Client: Which surface of the target does this antibody Fv cover? The target is a bacterial cysteine-rich CWC protein.

Target: MIELKSTLTCPECGHKVTNTMPTDACQYFFDCPGCGALLKPLPGDCCVYCSYGTVPCPPVQEDAGCCNTKET

Starting design: VH: EVKLVESGGDLVKPGGSLKLSCAASGFTFRHSIMSWVRQTPDKRLEWVATIMDFTGTTYYPDSVKGRFTISRDNAKNTLYLQMSSLKSEDTAMYYCARADVETGGGLDYWGQGTTVTVSS VL: DIELTQSPSSLTVTAGEKVTMSCKSSQSLYDKLDNKNYLTWYQQKPGQPPKLLIYWASTRHSGVPDRFTGSGSGRDFTLTISSVQAEDLAVYYCQNFDIRSPTFGAGTKLELK

Computed backbone of the complex, before any changes:
């Protein structure tokens, strides 16, 4: 069962936001509504939810590896 | 094939308004961060506006803030730039561009541009 | 705002020569979080829009010939063309990539003798 909601915690200010994640993409940038910081995934992660969320993005939940970003 | 086609450029008088459009195809538009970049007659490139893919948050440089509005219609795969209070220094070729997250936000596809001339 | 200074403003070379051009940033473009330098190079041929050439300072975009090499870190970046060809006649722009306030250098114009 794929979980569509994830709570991001901003590493800069601690602000928490619960979003419904896109089901067919990995979200790379997130502009924190609490402090305005632009969040990016940690090294090795494909999306901000994988780095800072309570659950990873839906494409990662469906596969064993990184999501739709198939080339670097 | 990714395609971006700008339209709506015109000759306008100072103080006038103009709305530019960018028709997008060949990619999932709603997942893309989009920007407008202009090239002035001296060939300098100047960023004009960005709209985020999922939040829809917009960003502008001080030179156009309050006068220009970027917007998108994801159902029509179209990006817009509403320009008002136009000045002669807004004369430029206006490009629509896609920011690719896999390149760290590099503008990987650009349209052909549409020309805006602000002159008395 | 971050300023990018490109030098030289123009170059005239013979086909087959090695070309090096510089982009210097007023602030470091290195991001410790992902170990990347957020410096992008674009090529703009006459009558065409700019084309993405190099991203993250040194990674070639798809389809870019391997004669183009980006290097540098922090504040100082270099684009090198190992053997210039006729189709490389263009203006080359560097850009700091900050999605919320990107800036461009003034460009280096490459001409062939």

Consultant: It covers a loop and adjoining strands, where a hydrophobic patch is flanked by charged residues. With each chain numbered sequentially, the heavy chain mainly meets target Pro22 through Asp31, and the light chain meets target Gly36, Leu38 and Lys40. All structures and outcomes here are predictions, not measurements, and real binding may differ.

Client: What comes of heavy methionine 52 to glutamine, phenylalanine 54 to tyrosine and glycine 106 to valine?

Consultant: Met52 rests on target Phe29, Phe54 on target Pro22 and Gln27, and Gly106 has no lasting contact. The variant ranks higher and becomes the parent for further mutations. Gln52 grazes target Phe29 and Asp31, Tyr54 lies against target Pro22 and Ala25, and Val106 stays clear. Light Ile99 gains target Phe29 as heavy Val101 loses it. More polar side chains may suit this partly polar surface, but no mutation is isolated.

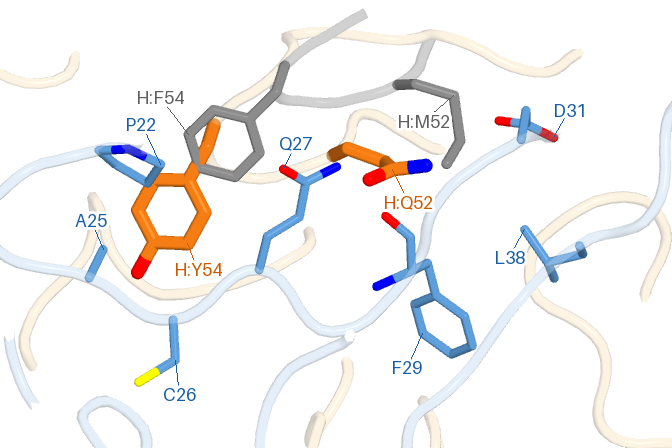
Heavy methionine 52 to glutamine and phenylalanine 54 to tyrosine, old side chains gray and new orange, with target Pro22, Ala25 and Phe29 in blue. The close-ups each come from a single predicted structure, whose polar contacts are dashed; only those that persist from model to model count as bonds in the text.

Client: And light leucine 33 to glycine, tyrosine 38 to serine and arginine 100 to lysine?

Consultant: Leu33 touches target Leu42 and Pro43, and Tyr38 hydrogen-bonds to target Lys40. Arg100 salt-bridges target Asp31, hydrogen-bonds to the target Gly36 backbone and leans on target Leu38. The calculation strongly disfavors this variant, giving no reliable placement. Lysine keeps the charge but may miss arginine's hydrogen-bonding geometry; the two shortened side chains could also contribute.

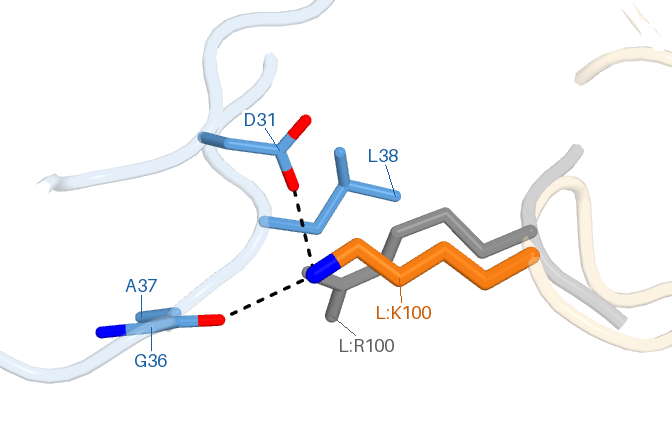
Light arginine 100 to lysine, with target Asp31, Gly36 and Leu38.

Client: What about heavy threonine 55 to tyrosine, threonine 103 to asparagine and glycine 104 to tyrosine?

Consultant: Thr55 brushes target Gln27, Gly104 skims target Tyr28 and Phe29, and Thr103 has no steady partner. Predicted affinity is lower. Tyr55 reaches target Pro22 and Tyr104 meets target Phe29 and Lys40, while Asn103 stays free. The added contacts do not explain the decline.

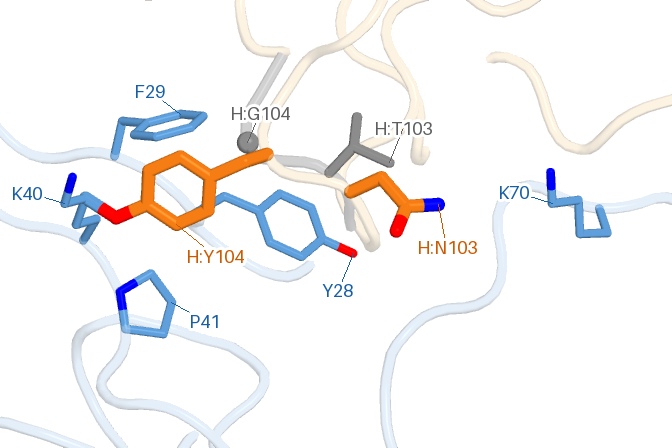
Heavy threonine 103 to asparagine and glycine 104 to tyrosine, with target Tyr28, Phe29 and Lys40.

Client: Heavy glycine 26 to arginine and tyrosine 59 to arginine, with light tyrosine 38 to isoleucine?

Consultant: Gly26 grazes target Glu71, while Tyr59 and Tyr38 hydrogen-bond to target Asp31 and Lys40 respectively. This ranks lower. Arg26 skims target Thr72, Arg59 salt-bridges target Asp31, and Ile38 loses contact. Perhaps the new charge pair cannot replace Tyr59's ring packing.

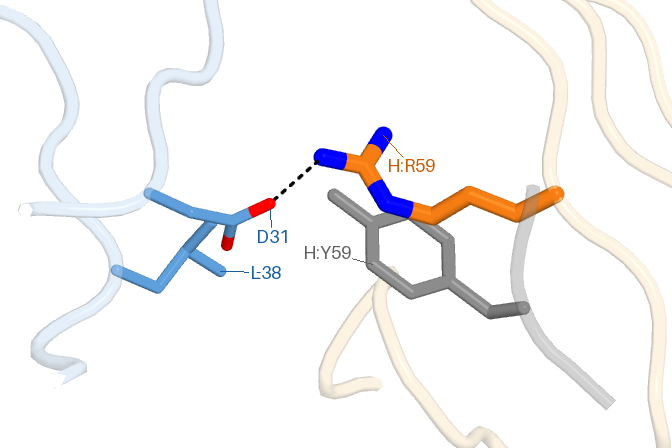
Heavy tyrosine 59 to arginine, with target Asp31 and Leu38.

Client: How about heavy glycine 26 to aspartate and tyrosine 59 to tryptophan, with light arginine 100 to phenylalanine?

Consultant: Gly26 sits by target Glu71, and Tyr59 and Arg100 both hold target Asp31. The predicted effect is strongly negative, and the binding arrangement is uncertain. Removing both a hydroxyl and a positive charge plausibly leaves that aspartate poorly matched.

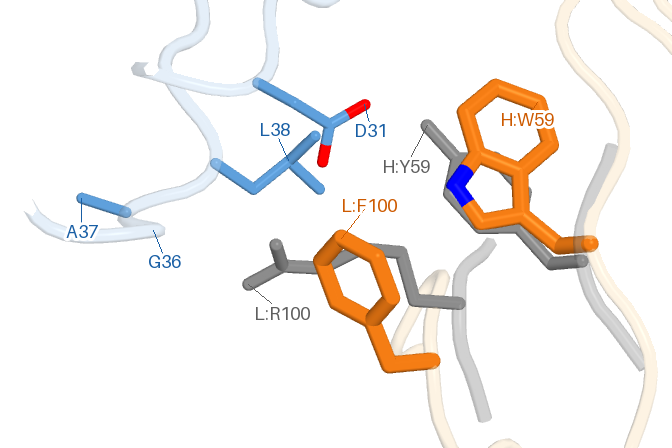
Heavy tyrosine 59 to tryptophan and light arginine 100 to phenylalanine, overlaid on the parent's pose, with target Asp31 and Leu38.

Client: Heavy glutamine 52 to isoleucine, with light aspartate 31 to lysine and tyrosine 55 to aspartate?

Consultant: Gln52 brushes target Phe29 and Asp31, light Asp31 salt-bridges target Lys40, and framework Tyr55 has no stable contact. The variant is computed to be unfavorable. Ile52 grazes target Phe29, and neither new light residue engages. Reversing the charge beside target Lys40 is a likely cause.

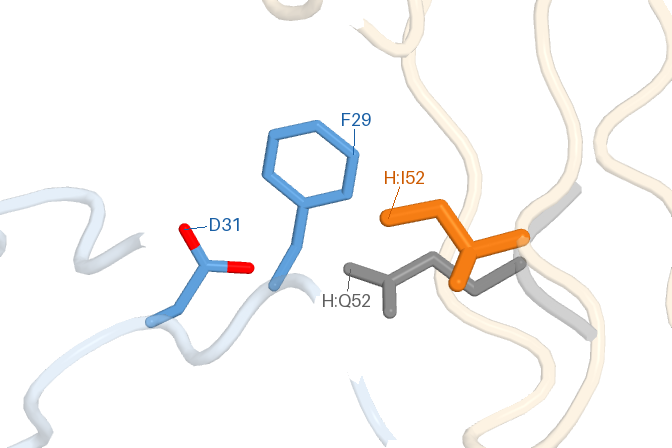
Heavy glutamine 52 to isoleucine, with target Phe29 and Asp31.

Client: What of heavy threonine 28 to leucine and alanine 99 to isoleucine?

Consultant: Neither original residue touches the target consistently. The ranking is about the same, so the parent stays. Leu28 meets target Glu71, heavy Ile99 stays clear, and heavy Val101 and light Phe97 gain target Phe29, without evident benefit.

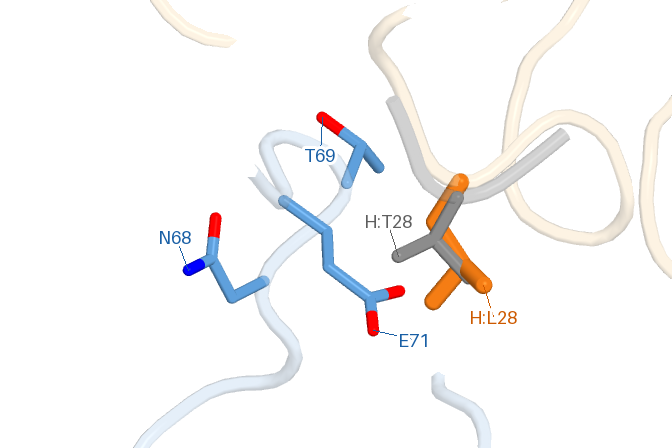
Heavy threonine 28 to leucine, with target Asn68, Thr69 and Glu71.

Client: And heavy tyrosine 54 to phenylalanine, leucine 107 to methionine and aspartate 108 to arginine?

Consultant: Only Tyr54 makes steady contact, with target Pro22 and Ala25. The predicted effect is neutral, and the parent is kept. Phe54 retains both and adds target Gln27, while the others remain uninvolved. The hydroxyl seems dispensable here.

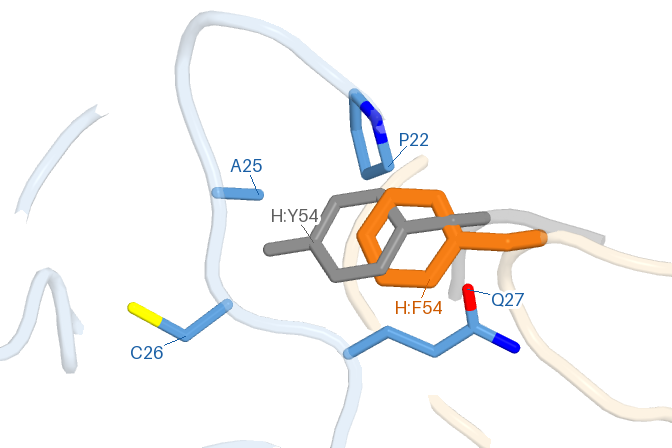
Heavy tyrosine 54 to phenylalanine, with target Pro22, Ala25 and Gln27.

Client: Heavy threonine 55 to isoleucine and glutamate 102 to aspartate, with light isoleucine 99 to valine?

Consultant: Thr55 skims target Gln27, Glu102 touches target Asn68, and Ile99 covers target Phe29 and Leu38. This is disfavored by the calculation. Ile55 loses contact, Asp102 pairs with target Lys70, and Val99 keeps both partners. Losses elsewhere, including heavy Arg30's salt bridge to target Asp24, may outweigh the gains.

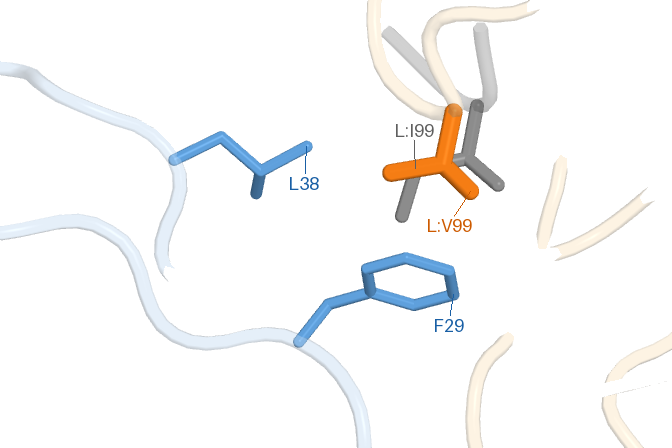
Light isoleucine 99 to valine, with target Phe29 and Leu38.

Client: What about heavy isoleucine 33 to glutamine and threonine 55 to serine?

Consultant: Ile33 presses against target Phe29, and Thr55 brushes target Gln27. Predicted affinity is much lower, with no dependable pose. A polar amide probably suits the phenyl ring poorly, although the serine may share the blame.

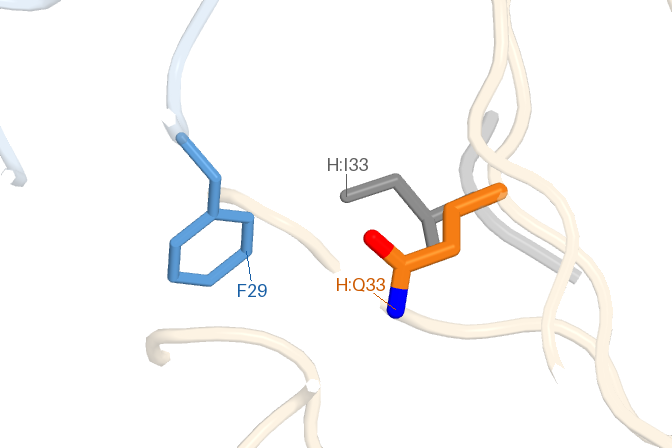
Heavy isoleucine 33 to glutamine, with target Phe29.

Client: Heavy glycine 26 to histidine and threonine 28 to leucine?

Consultant: Gly26 grazes target Glu71, and Thr28 lacks a regular partner. The variant ranks about level and is not carried forward. His26 stays clear and Leu28 reaches target Thr72, a chain-end contact that may be too mobile to matter alone.

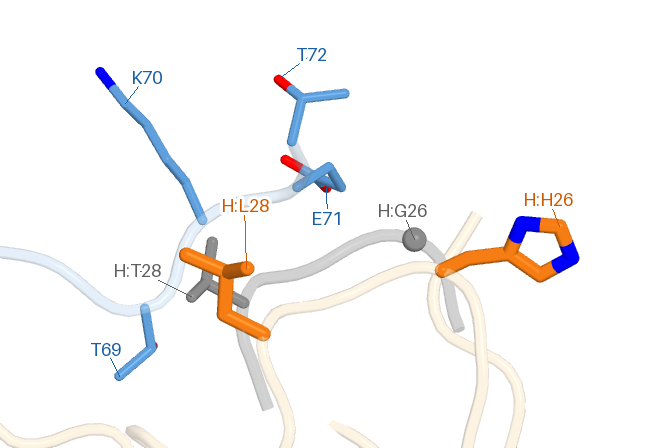
Heavy glycine 26 to histidine and threonine 28 to leucine, with target Glu71 and Thr72.

Client: And heavy threonine 28 to leucine with aspartate 53 to proline?

Consultant: Thr28 is unengaged, and Asp53 just reaches target Cys26. The calculation strongly favors this variant, which becomes the parent. Leu28 lies along target Asn68, Thr69, Glu71 and Thr72, and Pro53 skims target Gln27. Heavy Gln52 now hydrogen-bonds to target Gln27 and rests on target Phe29. Since the earlier Leu28 variants are neutral, proline may be shaping CDR-H2, acting alone or together with the leucine.

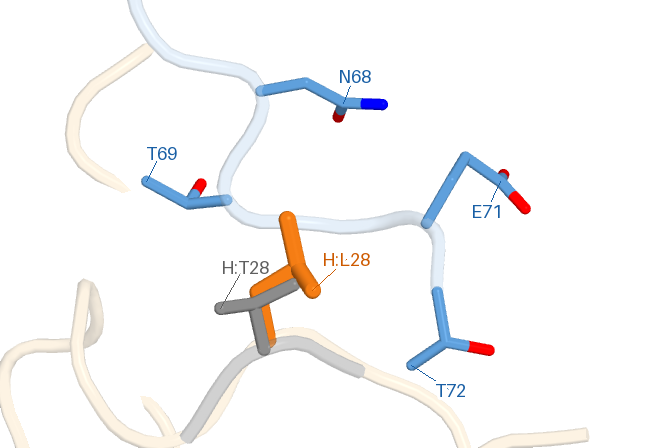
Heavy threonine 28 to leucine, with target Asn68, Thr69, Glu71 and Thr72.

Client: Heavy valine 101 to alanine, with light tyrosine 38 to arginine and arginine 100 to serine?

Consultant: Val101 touches target Tyr28, Tyr38 bonds to target Lys40, and Arg100 holds target Asp31, Gly36 and Leu38. This ranks far lower, and its contacts cannot be trusted. Losing Arg100 is again a suspect, though reduced packing or a positive charge near target Lys40 could contribute.

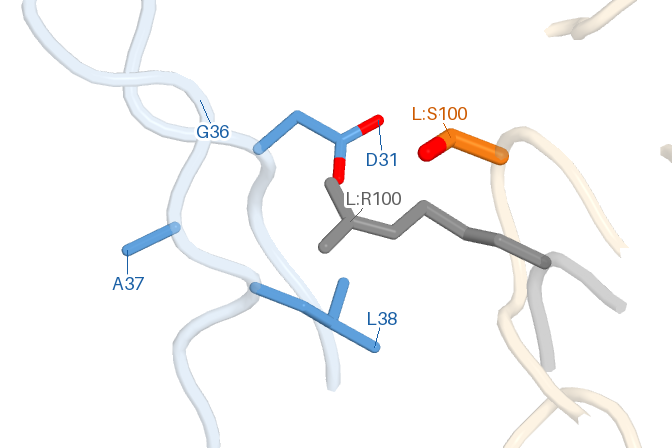
Light arginine 100 to serine, with target Asp31, Gly36 and Leu38.

Client: How about heavy threonine 57 to asparagine and alanine 99 to isoleucine, with light tyrosine 38 to glycine?

Consultant: Thr57 brushes target Asp31, Ala99 has no steady contact, and Tyr38 bonds to target Lys40. The predicted effect is positive, making this the parent. Asn57 hydrogen-bonds to target Asp31, while heavy Ile99 and light Gly38 stay clear. The new bond may explain the gain, and Tyr38 appears dispensable in this setting.

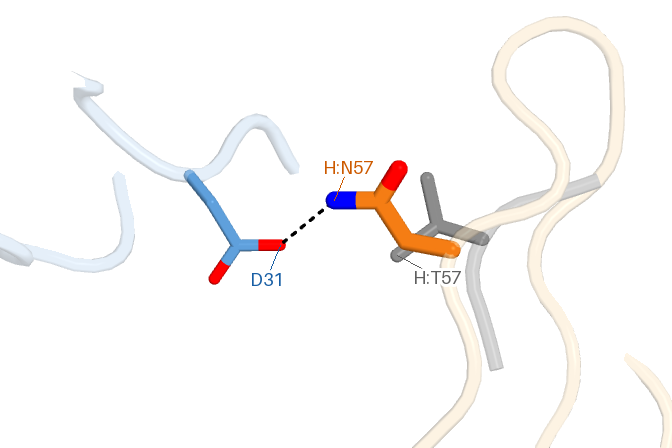
Heavy threonine 57 to asparagine, with target Asp31.

Client: Heavy glycine 26 to aspartate, tyrosine 54 to leucine and threonine 55 to lysine?

Consultant: Gly26 grazes target Glu71 and Thr72, and Thr55 target Gln27. Tyr54 covers target Ala25 through Gln27, hydrogen-bonding to the Cys26 backbone. The variant is computed to be very unfavorable. Asp26 skims target Thr72, Leu54 meets target Pro22 and Ala25, and Lys55 disengages. Heavy Gln52 also loses its bond to target Gln27. Because phenylalanine is tolerated at heavy 54 earlier, the missing ring may matter most.

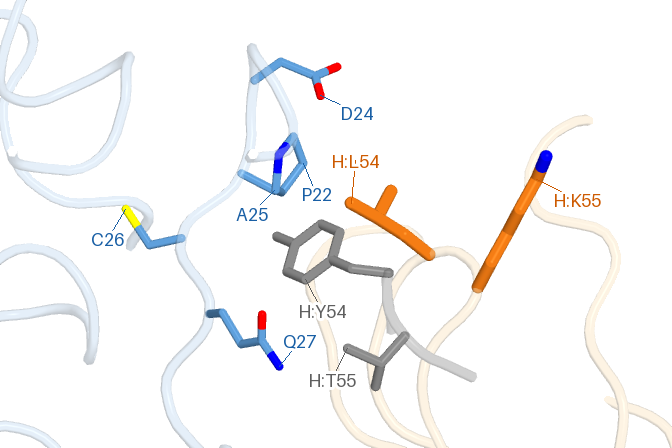
Heavy tyrosine 54 to leucine and threonine 55 to lysine, with target Pro22, Ala25, Cys26 and Gln27.

Client: Which design is best overall?

Consultant: The current parent, which ranks far higher than the start and has a confidently predicted interface. It carries heavy Leu28, Gln52, Pro53, Tyr54, Asn57, Ile99 and Val106, plus light Gly38.

Final design: VH: EVKLVESGGDLVKPGGSLKLSCAASGFLFRHSIMSWVRQTPDKRLEWVATIQPYTGNTYYPDSVKGRFTISRDNAKNTLYLQMSSLKSEDTAMYYCARIDVETGGVLDYWGQGTTVTVSS VL: DIELTQSPSSLTVTAGEKVTMSCKSSQSLYDKLDNKNGLTWYQQKPGQPPKLLIYWASTRHSGVPDRFTGSGSGRDFTLTISSVQAEDLAVYYCQNFDIRSPTFGAGTKLELK

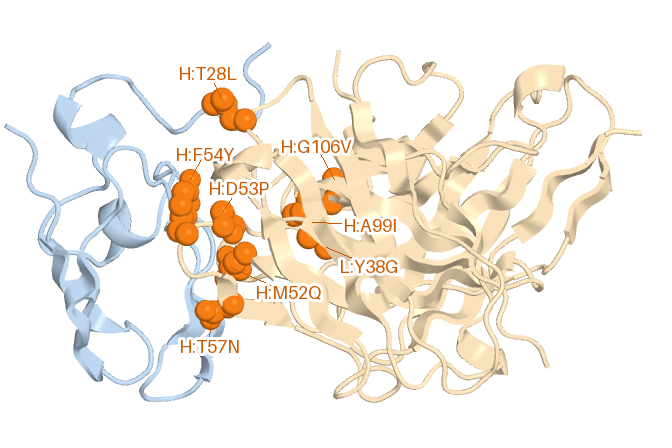
The final complex, target pale blue and binder pale orange, with side chains that differ from the start as orange spheres.

Client: So what does this target want from a binder?

Consultant: The predictions favor hydrophobic cover for target Tyr28, Phe29 and Leu38, supplied by heavy Ile33 and Val101 and light Phe97 and Ile99. Around that patch they favor complementary charges: heavy Arg30 for target Asp24, light Asp31 and Asp34 for target Lys40, and heavy Asp100 and Glu102 for target Lys70. Target Asp31 takes light Arg100 together with hydrogen-bond donors at heavy 57 and 59.

They also favor glutamine, proline and an aromatic ring at heavy 52 to 54, with heavy Leu28 against the target's tail. They argue against replacing light Arg100, making heavy 33 polar, putting a positive charge at light 31 or removing the ring at heavy 54. Each preference is inferred from combined mutations, and extra contacts alone do not ensure higher predicted affinity.